The target is a TniQ family protein from Rhizobium, and the binder is a minibinder of 71 residues.

Target sequence: MIRDIADRLRGEYEYLFHDSMRDLPDGWTEPLVHLLERMYRLSTVGPSNFMSPGLITWVNLRVEVGSSSASAFAMPIMAPGKWHPTRALECVEALLAFHRSTQETCSVCGSEGHLRMRILGGTNEGVYCEEHAGGVA

Starting binder sequence: NDSDESEEEKRMRLLQAIEAMRKRDKAKYRALRRELEETGGEDNEELQETADDYYGSIILTTAAIEVVRAM

Backbone model:
Amino acid sequence: MIRDIADRLRGEYEYLFHDSMRDLPDGWTEPLVHLLERMYRLSTVGPSNFMSPGLITWVNLRVEVGSSSASAFAMPIMAPGKWHPTRALECVEALLAFHRSTQETCSVCGSEGHLRMRILGGTNEGVYCEEHAGGVA
Amino acid sequence: NDSDESEEEKRMRLLQAIEAMRKRDKAKYRALRRELEETGGEDNEELQETADDYYGSIILTTAAIEVVRAM
């Protein structure tokens, strides 16, 4: 991820942003932004500016980057019995949507993509649009 | 044919996806627990915090599974 974009996202999503998100390919930045926006709304906090720390911090997020997708994980900050079970399902659905989005998004540019082998470099598989499947132009 | 998929089939696909997430979380947690044990119980805050994170994710996905099963 471009450093200036990651620094901006950390500032906008202070309690949700995790340094593991910096490892995302540039093309998967927009899937991450959608995840952060969705998780922010699920926290039932006020506007996107500064908010109550108790409302923002009930989950932490972490991502793992793979060649065919990225995965996100959410960890409750509060004890499990302190939050509504329907919120747990909504959180997990947001994580699944992020994962699915990365499977369909070119990791280089963010255009529509699919899992394919790079022509250059032999067995290097990844998620690419047609422009980036043949290598860097 | 998309309209032929029952609500039960949709629920089962969702359940399978969440169970796969939980299985991955459990594998990560067990690997981290092994690493903590192999260091002889030496204080390693980063590994312990990471293990606690995956344990929390297991709890969250378990709660989500229970909701889907109750639908």

No laboratory measurements stand behind what follows: the structures, and every effect on binding, are computational predictions.

The first mutant carries the swap A64->L. A64 lies in the binder's second helix, where its small methyl side chain rests against L89 and V92, two greasy residues on a helix of the target. As a result of A64->L, predicted affinity decreases, and by a wide margin, so the parent sequence keeps its alanine. The model does not settle on a dependable placement for this mutant, so there are no new contacts to read. Leucine is as greasy as its neighbors but much larger than alanine, and a likely reason for the loss is that the space beside L89 and V92 is too small for it.

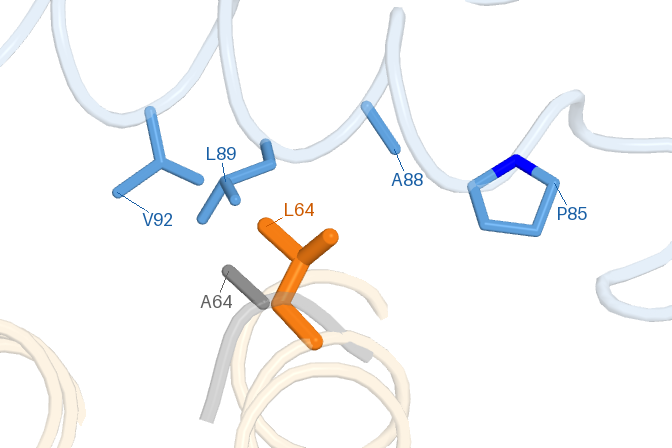
Close-up of A64->L, with the old side chain in gray, the new one in orange, and the target's P85, A88, L89 and V92 in blue. The close-ups each come from a single predicted structure, whose polar contacts are dashed; some don't hold up in repeat predictions, and the text doesn't count them.

The second mutant returns to the same alanine with A64->K. In the parent sequence A64 still sits against the target's L89 and V92, and lysine would put a long, positively charged chain there. A64->K, applied to this binder, yields a predicted looser binder of the target, again by a large step, and the parent sequence is unchanged. The modelled placement is once more too uncertain to yield contacts. Lysine is both bulkier than alanine and charged, and either property could plausibly hurt beside two greasy side chains.

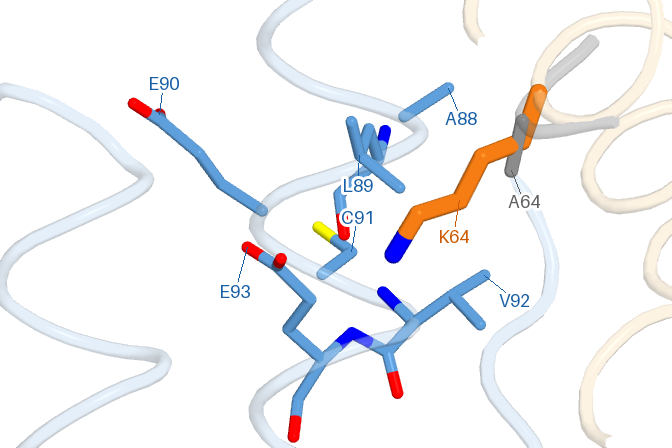
Close-up of A64->K, the mutant laid onto the earlier design's pose, with the target's A88, L89, E90, C91, V92 and E93.

The third mutant is A64->F, which replaces the methyl group touching L89 and V92 with a flat aromatic ring. For the A64->F variant, the predicted binding affinity declines, far below that of the parent sequence, which carries on as before. No trustworthy placement emerges here either. Phenylalanine has no charge to blame, so its size is the simpler suspect.

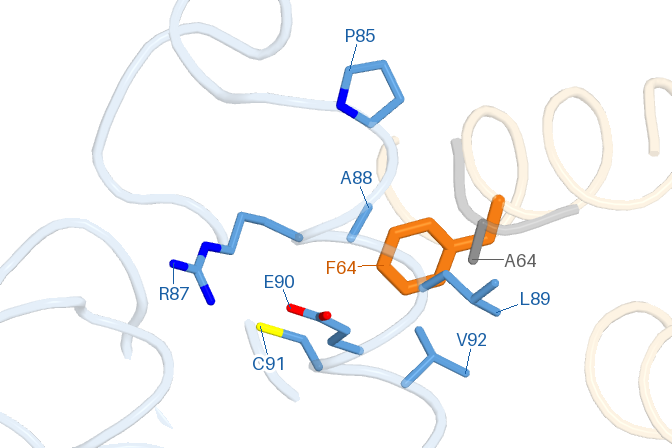
Close-up of A64->F, the mutant laid onto the earlier design's pose, with the target's P85, R87, A88, L89, E90, C91 and V92.

The fourth mutant is A64->I. Isoleucine is greasy, like the L89 and V92 that A64 touches, and is more compact than phenylalanine, though still well above alanine in size. On the matter of A64->I, predicted binding suffers, and the drop is large; A64 stays in the parent sequence. The model again offers no reliable contacts. Greasy character alone does not seem to be enough at this position, which fits the inference that bulk is the problem.

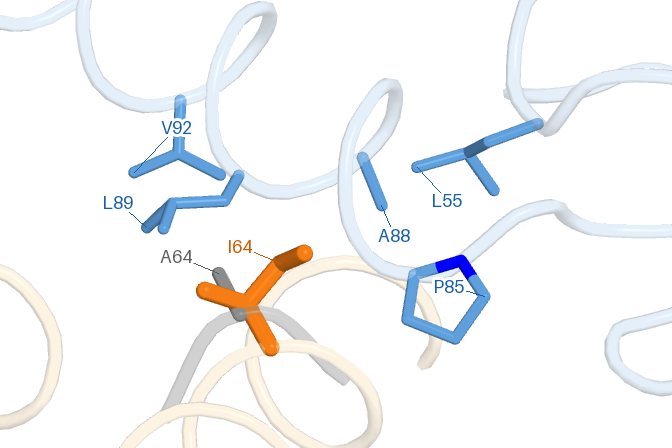
Close-up of A64->I, with the target's L55, P85, A88, L89 and V92.

The fifth mutant moves to the start of the contact surface on the second helix, with T50->D. T50 makes only a glancing contact with R62, a positively charged residue on a strand of the target. T50->D is predicted to be binding-neutral, and the parent sequence keeps its threonine. In the model, D50 does form a salt bridge with R62, as opposite charges allow. Perhaps the gain is offset by the cost of stripping water from both charged groups; in any case, a new salt bridge does not guarantee tighter predicted binding.

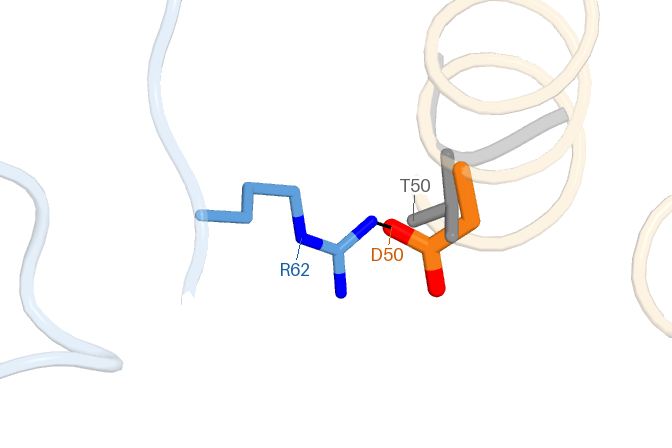
Close-up of T50->D, with the target's R62.

The sixth mutant is S57->N, farther along the second helix. S57 has only slight contact with F73 and A74, on a strand of the target. The binder with S57->N should, by prediction, bind the target more avidly than the running best. It becomes the new parent sequence, so N57 is present in the mutants that follow. The side chain of N57 now hydrogen-bonds to the target's backbone at A72 and A74, and it also lies against F73. Other contacts shift as well: E49 gains a salt bridge with R62, D53 reaches F73 and T61 reaches V92, while A17 lets go of L96, M21 of V92, and R24 of its hydrogen bond to S71. A likely reason for the gain is that asparagine's longer polar side chain can hydrogen-bond where serine's did not, though the shifts elsewhere may contribute.

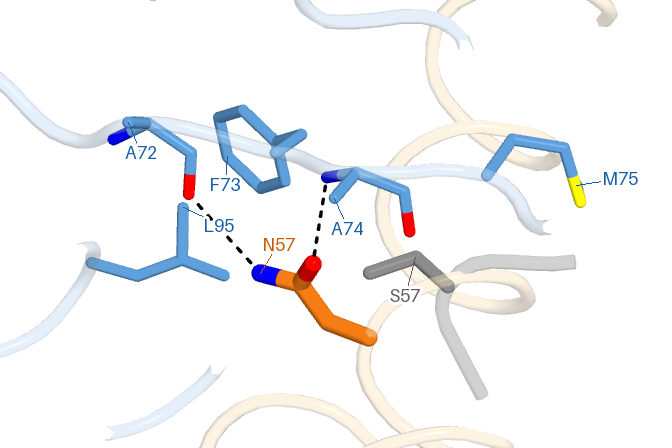
Close-up of S57->N, with the target's A72, F73, A74, M75 and L95.

The seventh mutant is I59->F, two residues on from the new asparagine. I59 lightly contacts P76 and P80 of the target. As a result of I59->F, predicted affinity decreases, a plain loss rather than a drastic one, and the parent sequence keeps I59. The larger ring keeps only a slight contact with P80. Elsewhere, A17 regains L96 and K28 forms a salt bridge with E64, but N57 loses its hydrogen bond to the backbone of A72. The bulk of phenylalanine may disturb how the helix sits, and the lost hydrogen bond is consistent with that.

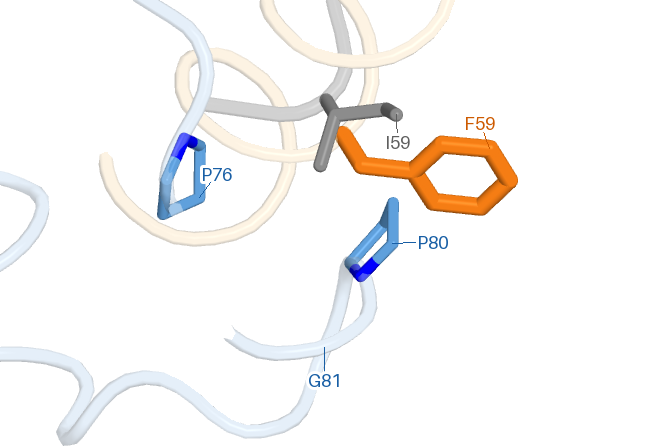
Close-up of I59->F, with the target's P76, P80 and G81.

The eighth mutant comes back to position 64 with A64->N, now in the sequence that carries N57. The alanine still touches L89 and V92. Asparagine is uncharged and smaller than the earlier replacements there, but it is polar and still larger than alanine. A64->N, applied to this binder, yields a predicted looser binder of the target, and the loss is large; the parent sequence stands. As with the earlier swaps here, the modelled placement is not dependable. Asparagine's added size, its polarity, or both could be at fault next to two greasy residues.

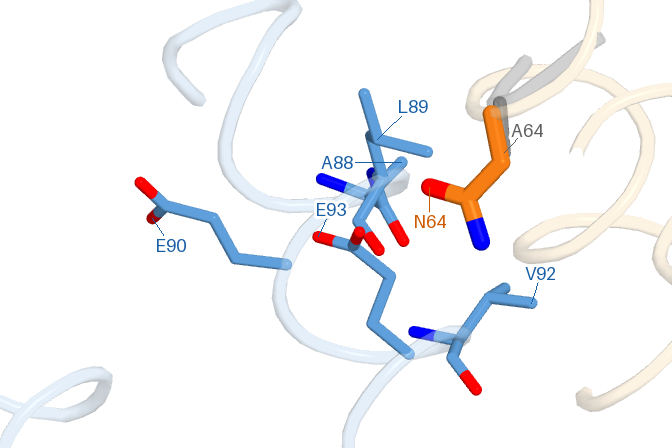
Close-up of A64->N, the mutant laid onto the earlier design's pose, with the target's A88, L89, E90, V92 and E93.

The ninth mutant turns to the binder's first helix with I18->M. I18 sits against V92 on the target's helix. For the I18->M variant, the predicted binding affinity declines by a plain margin, and I18 remains. M18 itself touches more of the target, adding L89 to V92, and A17 regains L96. Against that, E49 loses its salt bridge with R62, D53 its contact with F73, and N57 its hydrogen bond to the backbone of A72. Those losses lie on the other helix, so a small shift of the whole binder is a reasonable guess.

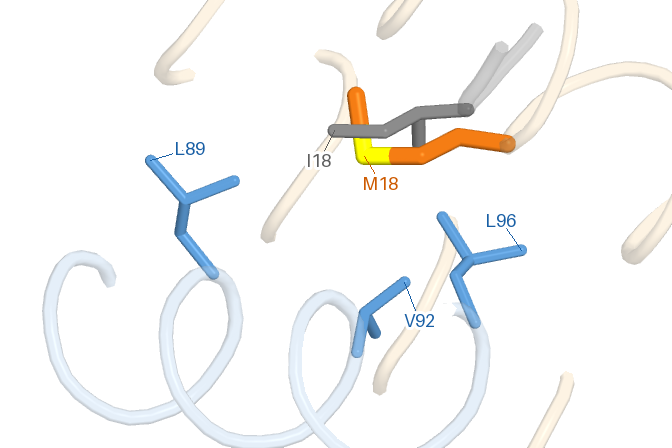
Close-up of I18->M, with the target's L89, V92 and L96.

The tenth mutant is Y54->R, on the second helix. Y54 hydrogen-bonds to E64, a negatively charged residue on a strand of the target, and lies against F73. On the matter of Y54->R, predicted binding improves. R54 joins N57 in the new parent sequence. The arginine keeps the contact with F73 and exchanges the hydrogen bond to E64 for a salt bridge. Placing a positive charge opposite a negative one, without giving up the neighboring contact, is a likely source of the gain.

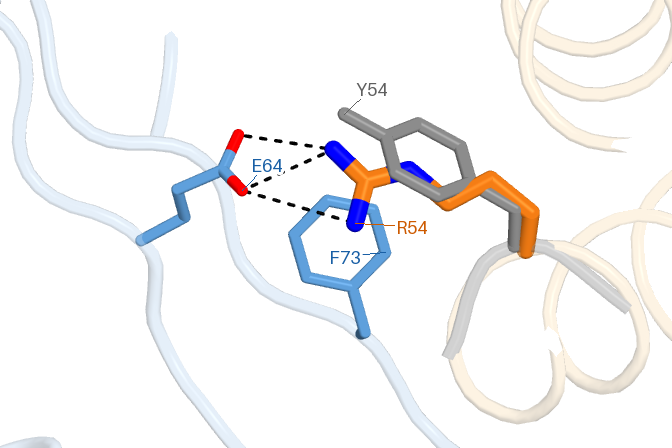
Close-up of Y54->R, with the target's E64 and F73.

The eleventh mutant is L60->Y. L60 is a greasy residue on the second helix, nestled among the target's A74, P76 and W83. L60->Y is a predicted loss for binding, and a large one, so L60 stays. Y60 actually touches more of the target than leucine did: V59, A88 and C91 as well as A74, P76 and W83. A17 also regains L96, K28 bridges to E64 and D53 reaches M75, while N57 loses its hydrogen bond to the backbone of A72. The added contacts cannot account for the loss; tyrosine's extra bulk and its polar hydroxyl group may suit this greasy site poorly.

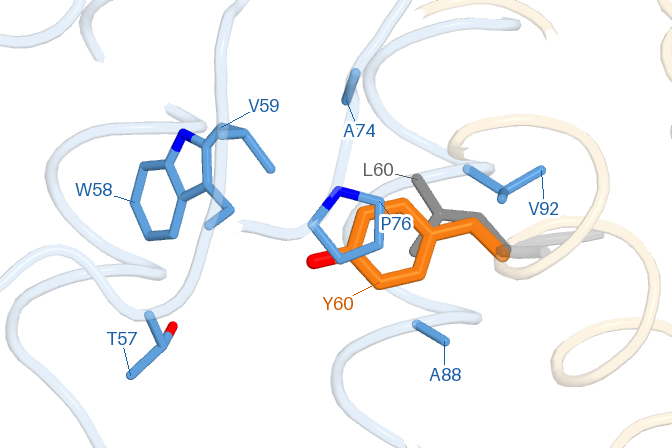
Close-up of L60->Y, with the target's T57, W58, V59, A74, P76, A88 and V92.

The twelfth mutant is Y55->W, which exchanges one large aromatic side chain for another. Y55 rests against M75, on a strand of the target. The binder with Y55->W should, by prediction, bind the target as avidly as the running best, and the parent sequence keeps its tyrosine. W55 makes the same contact with M75. The likely reason is simply that both rings offer a broad surface to the methionine.

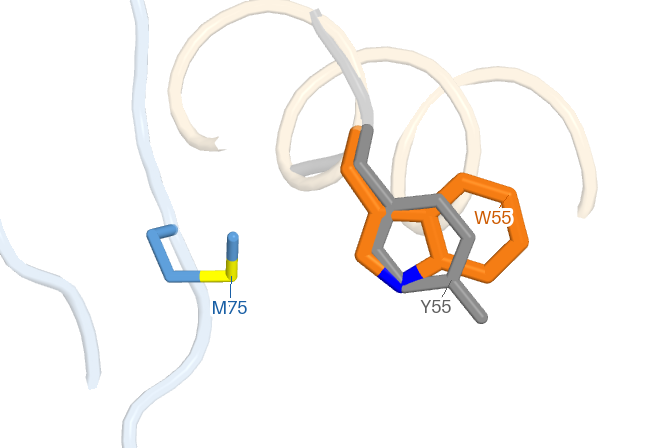
Close-up of Y55->W, with the target's M75.

The thirteenth mutant is I18->S, which puts a small polar side chain where isoleucine meets V92. As a result of I18->S, predicted affinity decreases, plainly but not drastically, and I18 is kept. S18 only grazes V92 and L96. Nearby, L14 picks up L89 and A17 picks up L96, while E49 loses its salt bridge with R62. Serine is too small and too polar to replace isoleucine's greasy contact, which probably explains at least part of the loss.

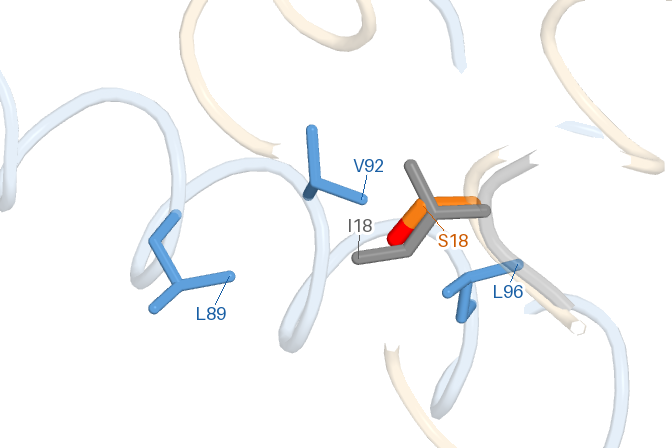
Close-up of I18->S, with the target's L89, V92 and L96.

The fourteenth mutant is G56->M. G56, on the second helix, has no side chain, and it comes only lightly into contact with A74, M75 and P76 of the target. G56->M, applied to this binder, yields a predicted looser binder of the target, by a wide margin, and the glycine stays. M56 does lie against M75, A17 regains L96, and K28 contacts E64 and forms a salt bridge with it. But N57 loses its hydrogen bond to the backbone of A72, and L60 loses A74. A long side chain where there was none probably pushes the helix away from its best fit.

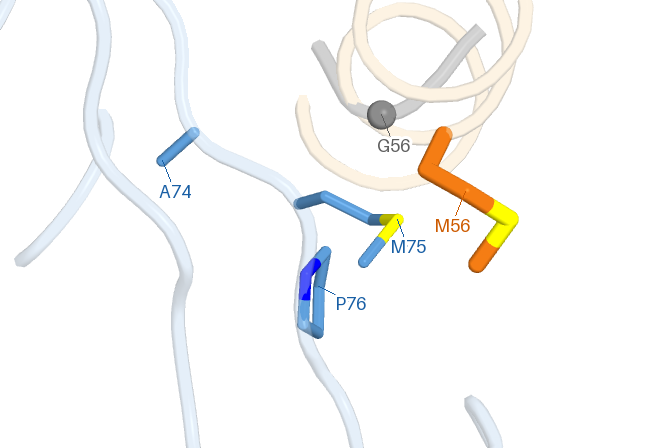
Close-up of G56->M, with the target's A74, M75 and P76.

The fifteenth mutant is L14->F, on the first helix. L14 lies against E93, on the target's helix. For the L14->F variant, the predicted binding affinity declines sharply, and the parent sequence keeps L14. F14 still touches E93 and adds L89 and L96, so the contacts do not explain the loss. The ring's extra bulk may carry a cost that a list of contacts does not show.

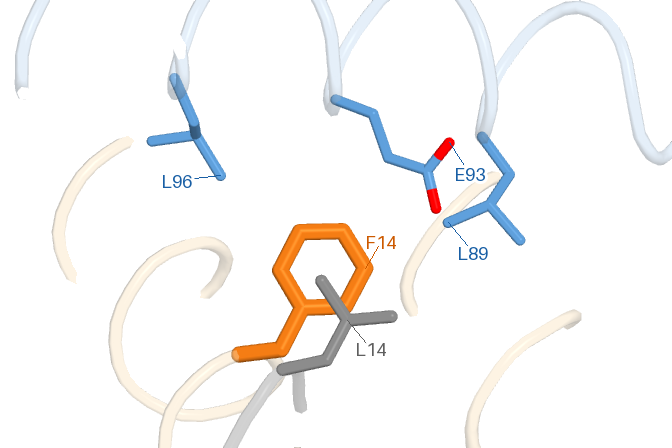
Close-up of L14->F, with the target's L89, E93 and L96.

The sixteenth mutant is I18->V, which trims a single carbon from the isoleucine that touches V92. On the matter of I18->V, predicted binding suffers, and by a large margin, so I18 remains. V18 still rests against V92. A17 regains L96, K28 bridges to E64 and D53 hydrogen-bonds to N60, while N57 loses its hydrogen bond to the backbone of A72. So small a change, with its main contact intact, gives no clear reason for so large a loss.

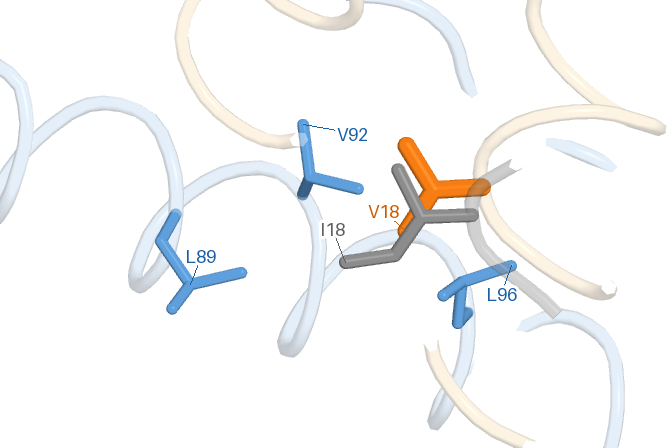
Close-up of I18->V, with the target's L89, V92 and L96.

The best design of the series is therefore the starting sequence with two swaps, S57->N and Y54->R, and it is predicted to bind far better than the start.

Final binder sequence: NDSDESEEEKRMRLLQAIEAMRKRDKAKYRALRRELEETGGEDNEELQETADDRYGNIILTTAAIEVVRAM

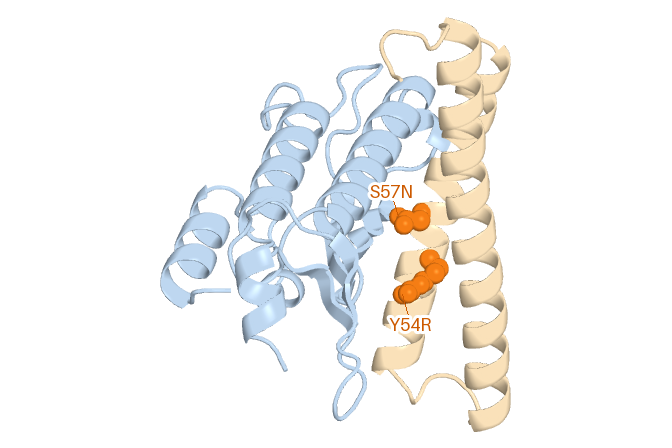
The whole final complex, with the target in pale blue, the binder in pale orange, and the side chains that differ from the start as orange spheres.

What this target wants from a binder, as far as the predictions go, is a second helix that matches two different surfaces. Along the target's strands, they favor polar and charged side chains with a specific partner: asparagine at 57 for the backbone of A72 and A74, and arginine at 54 for E64, with both also touching F73. Each was a gain when tested alone. Charge is not a benefit everywhere, since aspartate at 50 bridged to R62 with no predicted gain. At 55 a large aromatic against M75 serves, whether tyrosine or tryptophan.

Against the target's helix, the predictions favor a close greasy fit. Position 64, facing L89 and V92, needs alanine; leucine, lysine, phenylalanine, isoleucine and asparagine all cost a great deal, and all are larger. Position 18 favors isoleucine over methionine, serine and valine, though valine's heavy loss shows that neither size nor contacts fully explain the preference. Leucine is favored over phenylalanine at 14 and over tyrosine at 60, isoleucine over phenylalanine at 59, and glycine over methionine at 56, each judged from a single swap. The main thing to avoid is added bulk where the helices already fit closely, even when it brings more contacts.